Engineer: What are we working with? The target is a STAS/SEC14 domain-containing protein from an Anaerolineales bacterium, and the binder is a 90-residue minibinder.
Target sequence: MAHQFQMQDNGILYVKVSGDFTEAELEDYLTQLNAYLAPLSQDERLESFMDATELSNVSPNVRRAVNDFVKDPRFGKTAVYGTNRFVKVLIDFILRASGRTHMRYFTDKDAAWKWLENSN
Starting binder sequence: NPLLPALFFLLMQLDLPGKDQDKAAKRFLRRLKKKAKGKTAEEMLAEAAQVFAELIAEFNGPDFAAEDDDEDDEDFDEEEELDEIFRQIQ

Analyst: Everything here, the structures as well as the binding effects, is computed, not measured. The site centers on a target helix running from Arg85 to Ser98. Its nonpolar face offers Phe86, Val87, Val89, Leu90, Phe93, Ile94 and Ala97, with charged Arg85, Asp92 and Arg96 among them. Around it lie Arg63, Val66 and Asn67 on another helix, Val80, Met103 and Tyr105 on strands, and loop residues such as Asn57, Val58 and Asn84. The binder covers this surface with four helices. The starting design is the first reference.

Engineer: Take F86K first. Binder Phe86 is in helix 4. What does a lysine do there?

Analyst: The mutant ranks far worse, so the reference stays. Binder Phe86 lies against target Phe93, Arg96 and Ala97. With lysine, the model settles on no reliable arrangement, so no new contacts can be read. This is a single mutation, so the drop belongs to it. A likely reason is that a charged chain replaces an aromatic one against a largely nonpolar patch.

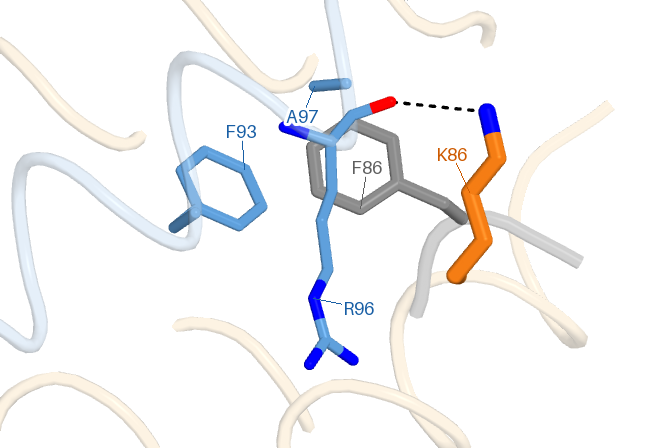
Close-up of F86K with target Phe93, Arg96 and Ala97; the old side chain is gray, the new one orange and the target's residues blue. These views use one predicted model apiece and draw its polar contacts as dashes; the text counts only contacts that most of the models share.

Engineer: Next is L11N/A25F/L29F, with one mutation in helix 1 and two in helix 2. Does the interface tolerate them?

Analyst: It is expected to be a far weaker binder, and the reference is unchanged. Leu11 touches target Val87 and Leu90, Ala25 touches target Phe86 and Val89, and Leu29 touches Val89. The mutant has no dependable predicted pose. Asparagine puts a polar group among nonpolar residues, and the two phenylalanines add bulk, so either polarity or crowding could be responsible. The combination cannot say which.

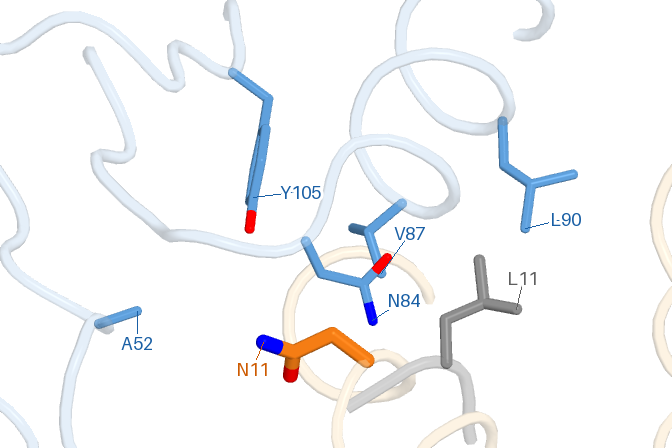
Close-up of L11N with target Ala52, Asn84, Val87, Leu90 and Tyr105.

Engineer: Q21N/A41Q/M44N puts a shorter amide in helix 2 and two polar residues in helix 3. How does it fare?

Analyst: Predicted affinity is far lower, and the reference holds. Gln21 rests on target Asn84, and its side chain hydrogen-bonds to the backbone of target Arg85. Ala41 meets target Ala97, and Met44 meets target Phe93. None of these contacts can be traced in the mutant, whose pose is unreliable. One plausible contributor is the polar Asn44 facing aromatic Phe93, but the three mutations are not separated.

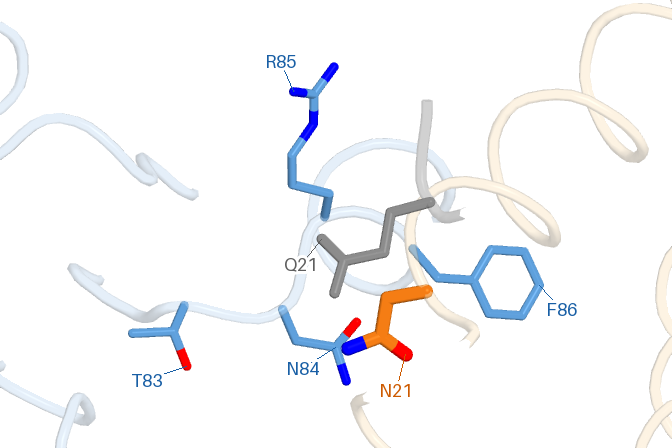
Close-up of Q21N with target Thr83, Asn84, Arg85 and Phe86.

Engineer: What about F8V/Q21M/F86E, which changes helices 1, 2 and 4 together?

Analyst: This one is predicted to bind far worse, and it is not carried forward. Phe8 fills a pocket beside target Val80, Ile91 and Tyr105, Gln21 has the polar contacts just described, and Phe86 covers target Phe93, Arg96 and Ala97. Again the model gives no trustworthy placement. Losing the aromatic ring at position 86 probably hurts, as it does in F86K, but the shares of the other two mutations remain unknown.

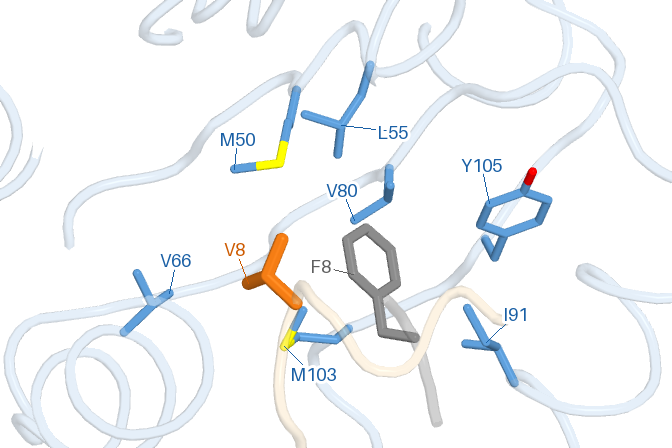
Close-up of F8V, laid onto the earlier design's pose, with target Met50, Leu55, Val66, Val80, Ile91, Met103 and Tyr105.

Engineer: F28L/L82E/F86S changes one residue in helix 2 and two in helix 4. What is the effect?

Analyst: A large predicted loss of binding, so the reference remains. Binder Phe28 reaches target Phe86, Val89, Leu90 and Phe93. Leu82 touches target Asp92 and Phe93, and binder Phe86 sits nearby on Phe93, Arg96 and Ala97. No confident arrangement emerges for the mutant. Glu82 would bring negative charge near target Asp92, which is a likely penalty, though the smaller side chains at 28 and 86 could matter as much.

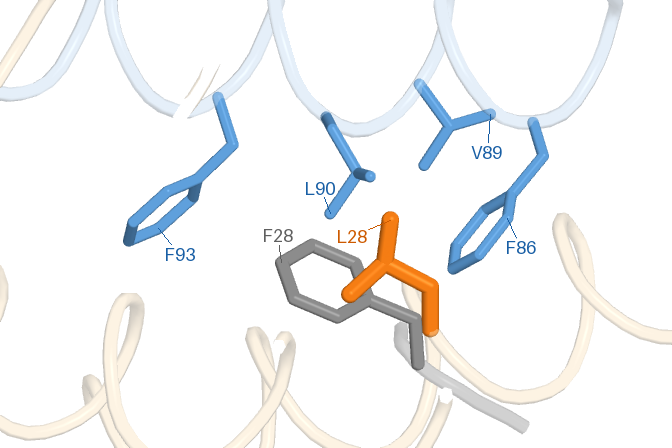
Close-up of F28L, laid onto the earlier design's pose, with target Phe86, Val89, Leu90 and Phe93.

Engineer: F8L/L14F/L32V trades nonpolar residues for other nonpolar ones. Does that change anything?

Analyst: It ranks about level with the reference, which is kept. Leu8 loses the contacts with target Val80, Ile91 and Tyr105 and only grazes Arg63 and Asn67. Phe14, in the loop after helix 1, still covers target Phe86 and gains a hydrogen bond from its own backbone to Asn84. Val32 keeps its contact with Phe93. The gains and losses may offset one another, since all three positions stay nonpolar.

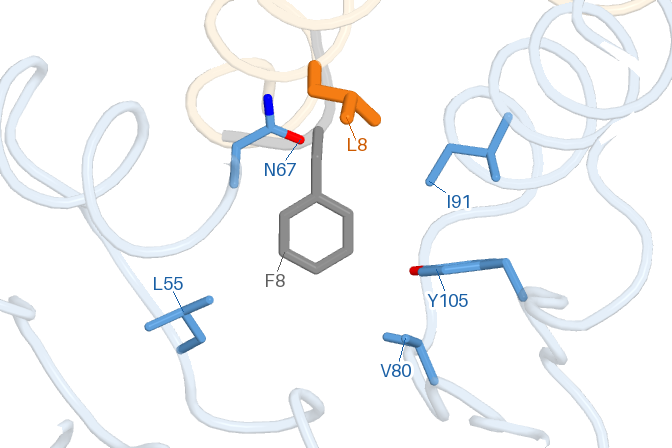
Close-up of F8L with target Leu55, Asn67, Val80, Ile91 and Tyr105.

Engineer: Now L4A/L11A/A41K: two leucines in helix 1 are trimmed, and a lysine enters helix 3. Better or worse?

Analyst: The mutant is predicted to bind better and becomes the reference, with all three mutations kept. Leu4 had touched target Leu95 and Met103, while Ala4 only brushes Ile94. Ala11 still contacts Val87 and Leu90 despite its smaller size, and Lys41 still contacts Ala97. The contacts don't explain the gain, and nothing shows which mutation brings it. They do suggest that a small nonpolar residue is enough at position 11.

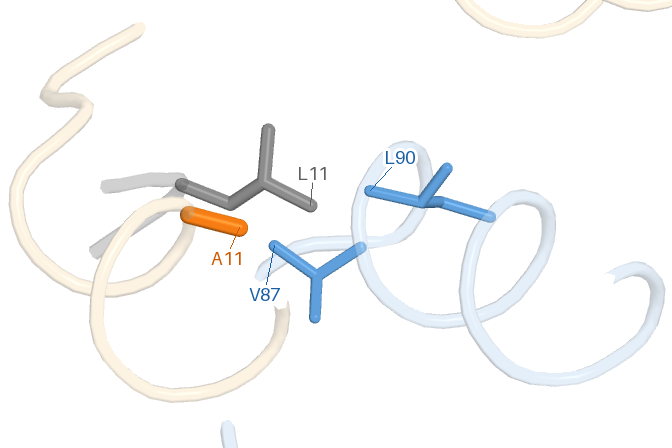
Close-up of L11A with target Val87 and Leu90.

Engineer: From that reference, E78P puts a proline in helix 4. What happens?

Analyst: It ranks better, and Pro78 joins the reference. As the only change, it owns the gain. In the starting design Glu78 also formed a salt bridge with target Arg85, but in the reference just replaced it only touched Val89, and Pro78 keeps that contact. Elsewhere, Met12 gains target Val80 while Phe9 loses Val58. These small shifts don't account for the improvement. At most, an uncharged residue suits a nonpolar neighbor like Val89.

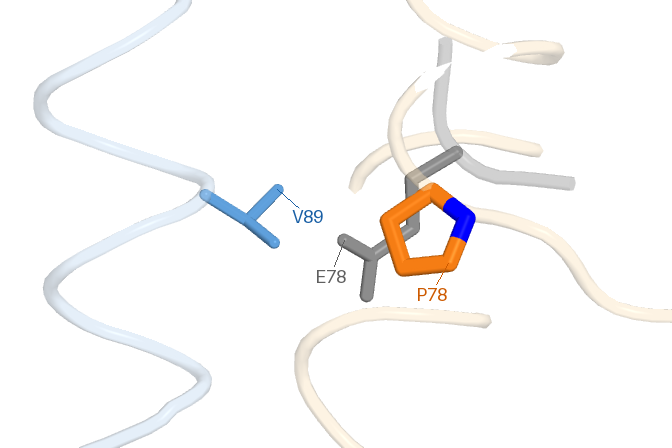
Close-up of E78P with target Val89.

Engineer: Q21E/A24L/F52L adds a negative charge and a larger nonpolar residue in helix 2, and a leucine in helix 3. Does it help?

Analyst: Yes, it is expected to be a stronger binder, and all three mutations carry forward. Glu21 keeps the side-chain hydrogen bond to the backbone of target Arg85 and adds a salt bridge with Arg85 and a hydrogen bond to Asn84. Leu24 stays on target Phe86, as Ala24 did, and Leu52 retains Phe86 and Leu90. Backbone hydrogen bonds from Leu14 to Asn84 and from Gly18 to Arg85 disappear. The new charge pairing with Arg85 is a sensible explanation, but the three mutations were only tested together.

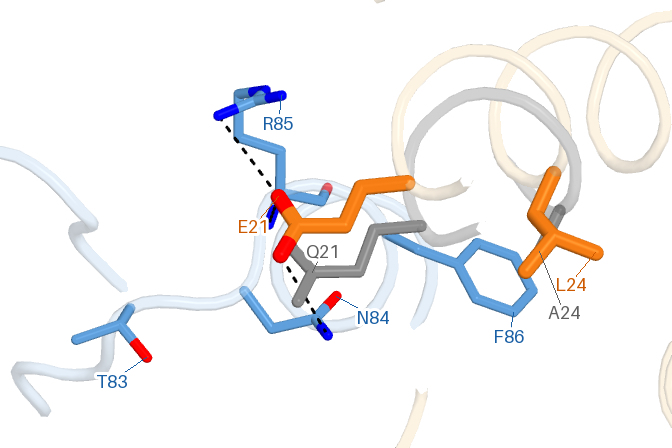
Close-up of Q21E and A24L with target Thr83, Asn84, Arg85 and Phe86.

Engineer: What does G18P do, at the edge of the interface in helix 2?

Analyst: Predicted affinity is essentially unchanged, so the reference stays. Gly18 only grazes target Arg85, and Pro18 has no lasting contact with the target at all. With so little contact to lose, a neutral result is unsurprising.

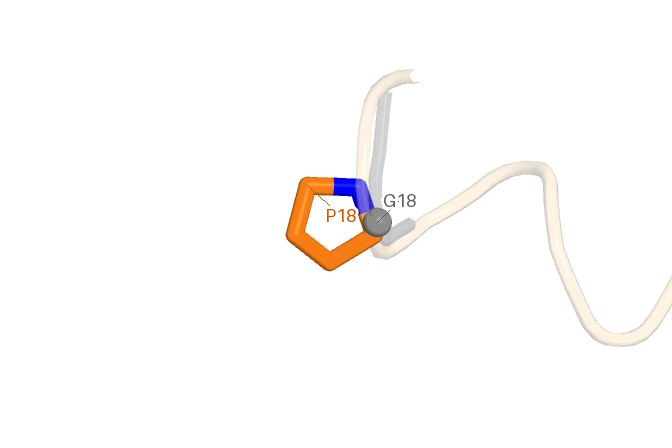
Close-up of G18P, where no target residue is close enough to be drawn.

Engineer: E21Y/L32K/K41Y changes two positions in helix 2 and one in helix 3. How does it rank?

Analyst: Far worse, and it is set aside. In the reference, Glu21 holds target Arg85 and Asn84, Leu32 rests on Phe93, and Lys41 touches Ala97. The mutant has no reliable pose to compare. Tyr21 cannot supply the negative charge that pairs with Arg85, and Lys32 sets a charge against aromatic Phe93. Both are plausible causes, but neither is isolated.

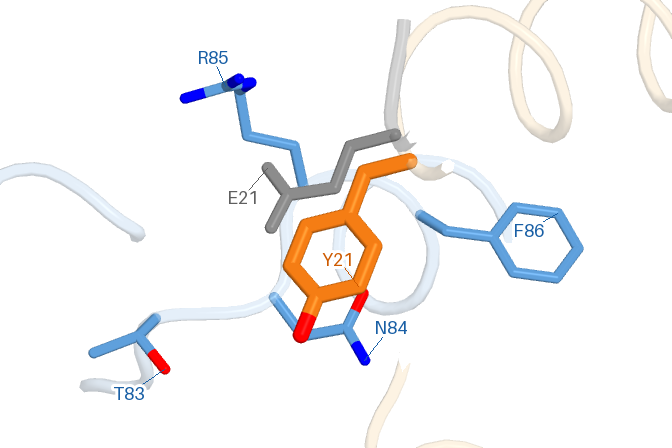
Close-up of E21Y with target Thr83, Asn84, Arg85 and Phe86.

Engineer: G18P/K26R/F59M revisits position 18 and adds mutations in helices 2 and 3. Any effect?

Analyst: It ranks about the same, so nothing is carried forward. Pro18 grazes target Arg85 much as Gly18 did, and positions 26 and 59 have no steady target contact before or after. Leu14 loses its contact with target Phe86, without a clear cost. All three mutations sit where the target is hardly touched, which fits the flat result.

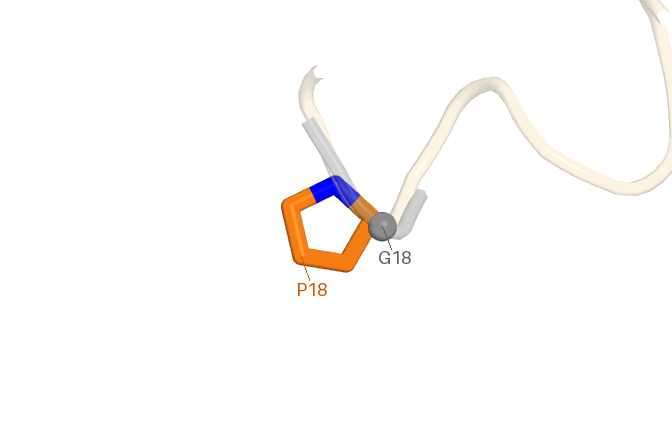
Close-up of G18P in this mutant, where no target residue is close enough to be drawn.

Engineer: E21I changes position 21 alone, to a nonpolar residue. What does that show?

Analyst: It is predicted to impair binding severely, and Glu21 stays. The isoleucine lies on target Arg85 and Phe86, but the salt bridge with Arg85 and the hydrogen bonds to Asn84 and the Arg85 backbone are gone. Leu14 also loses target Val87. Because nothing else was mutated, the drop traces to position 21. The likely reason is that a nonpolar chain cannot replace those polar and charged interactions.

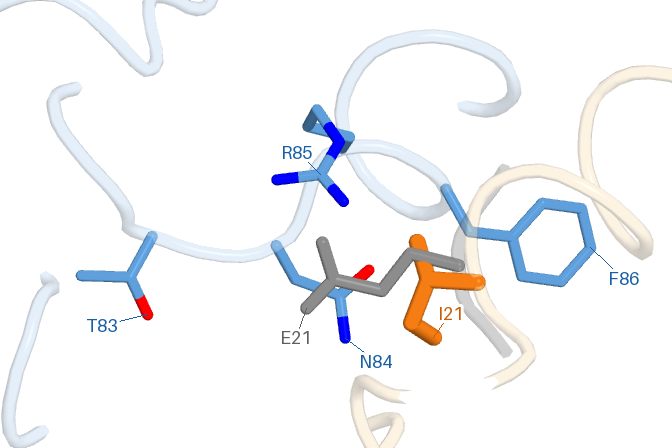
Close-up of E21I with target Thr83, Asn84, Arg85 and Phe86.

Engineer: Q13G/L14W/L45Y strips one side chain from helix 1 and adds two aromatic ones, in the loop and in helix 3. Where does it land?

Analyst: It ranks worse, and the reference is retained. Gln13 packs against target Asn57 and hydrogen-bonds to Arg63 and the Val58 backbone, and Gly13 has no side chain to do so. Trp14 leaves target Phe86 and Val87 and only skims Arg63. Tyr45 does gain hydrogen bonds to the backbone of Ile94 and Ser98, while keeping Ala97. The lost contacts at 13 and 14 may outweigh that gain, but their shares can't be divided.

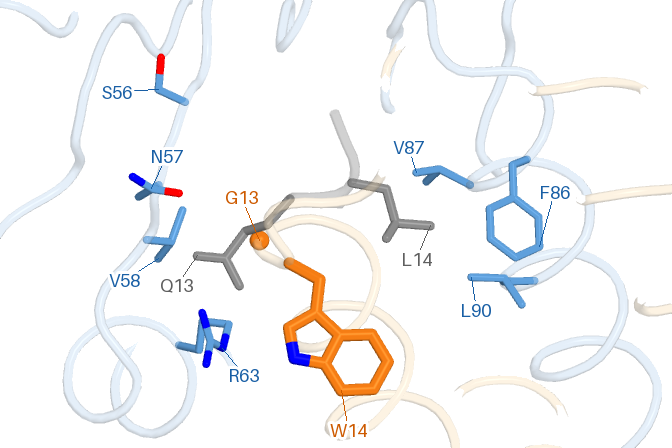
Close-up of Q13G and L14W with target Ser56, Asn57, Val58, Arg63, Phe86, Val87 and Leu90.

Engineer: L7F/E21Y/L29W places larger aromatic residues in helices 1 and 2. Does the site accept them?

Analyst: The mutant is expected to be a far weaker binder, so the reference stands. Leu7 touches target Ile94, Glu21 engages Arg85 and Asn84, and Leu29 touches Val89. No dependable pose is predicted after the change. Loss of the negative charge at 21 is a reasonable suspect, with added bulk at 7 and 29 as another.

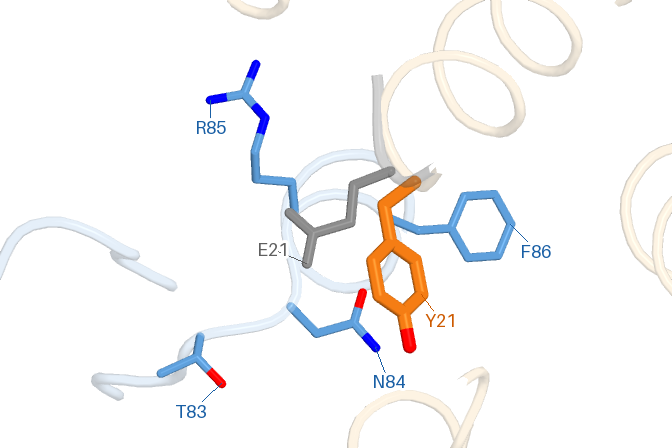
Close-up of E21Y in this mutant with target Thr83, Asn84, Arg85 and Phe86.

Engineer: E21D/L32I/L82I is gentler, keeping the charge at 21 and nonpolar residues in helices 2 and 4. Is that enough?

Analyst: Not quite: predicted affinity is lower, and the reference is kept. Asp21 retains the salt bridge with target Arg85 and the hydrogen bond to its backbone, but loses the one to Asn84. Ile32 still touches Phe93, while Ile82 swaps Phe93 for Asp92. Aspartate's shorter side chain may explain the missing hydrogen bond, though the other two mutations could also contribute.

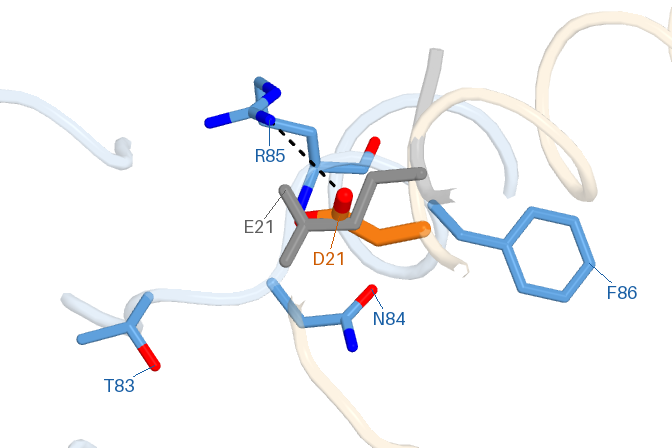
Close-up of E21D with target Thr83, Asn84, Arg85 and Phe86.

Engineer: Which design comes out on top, and how does it compare with the start?

Analyst: The best is the reference carrying L4A/L11A/A41K/E78P/Q21E/A24L/F52L. It ranks far better than the starting design, and its interface is confidently predicted.
Final binder sequence: NPLAPALFFLAMQLDLPGKDEDKLAKRFLRRLKKKAKGKTKEEMLAEAAQVLAELIAEFNGPDFAAEDDDEDDEDFDPEEELDEIFRQIQ

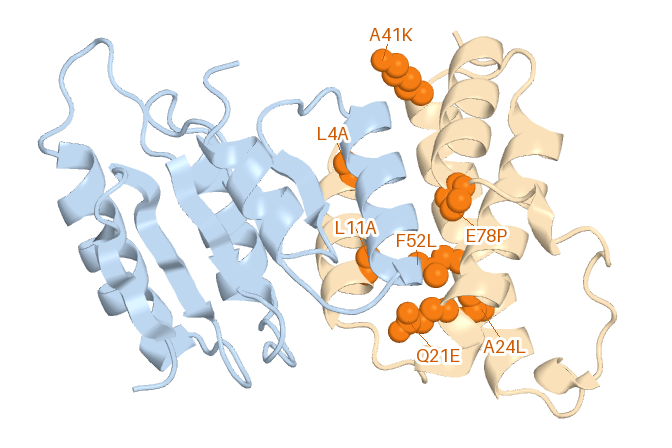
The whole final complex, with the target pale blue, the binder pale orange and the side chains that differ from the start shown as orange spheres.

Engineer: What, then, does this target want from a binder?

Analyst: The predictions favor a nonpolar binder surface along the target's 85–98 helix, with charge placed only where it has a partner. Position 21 is the clearest case: glutamate suits Arg85 and Asn84, isoleucine alone is very costly, and every other replacement for it fell within a losing combination. At position 86, keep phenylalanine against Phe93, Arg96 and Ala97. Lysine alone fails badly there, and glutamate and serine appear only in mutants that also fail.

Engineer: And the less certain positions?

Analyst: Nonpolar residues at 28, 29, 44 and 82 look worth keeping near Val89 and Phe93, although their replacements were tested only in groups. Position 32 accepts valine in a neutral combination, while lysine appears in a very poor one. At 11, alanine is compatible with a gain, whereas asparagine occurs in a failure. Leucine at 24 and 52 came in with Glu21, so their own value is open. Proline at 78 helps by itself, for reasons the contacts don't reveal, and position 18 seems indifferent to it. Gln13 and Leu14 are best left alone for now. Above all, avoid unpaired charge or polar groups against the nonpolar helix face, and be wary of extra aromatic bulk at 25, 29 or 7, where the evidence is suggestive but not isolated.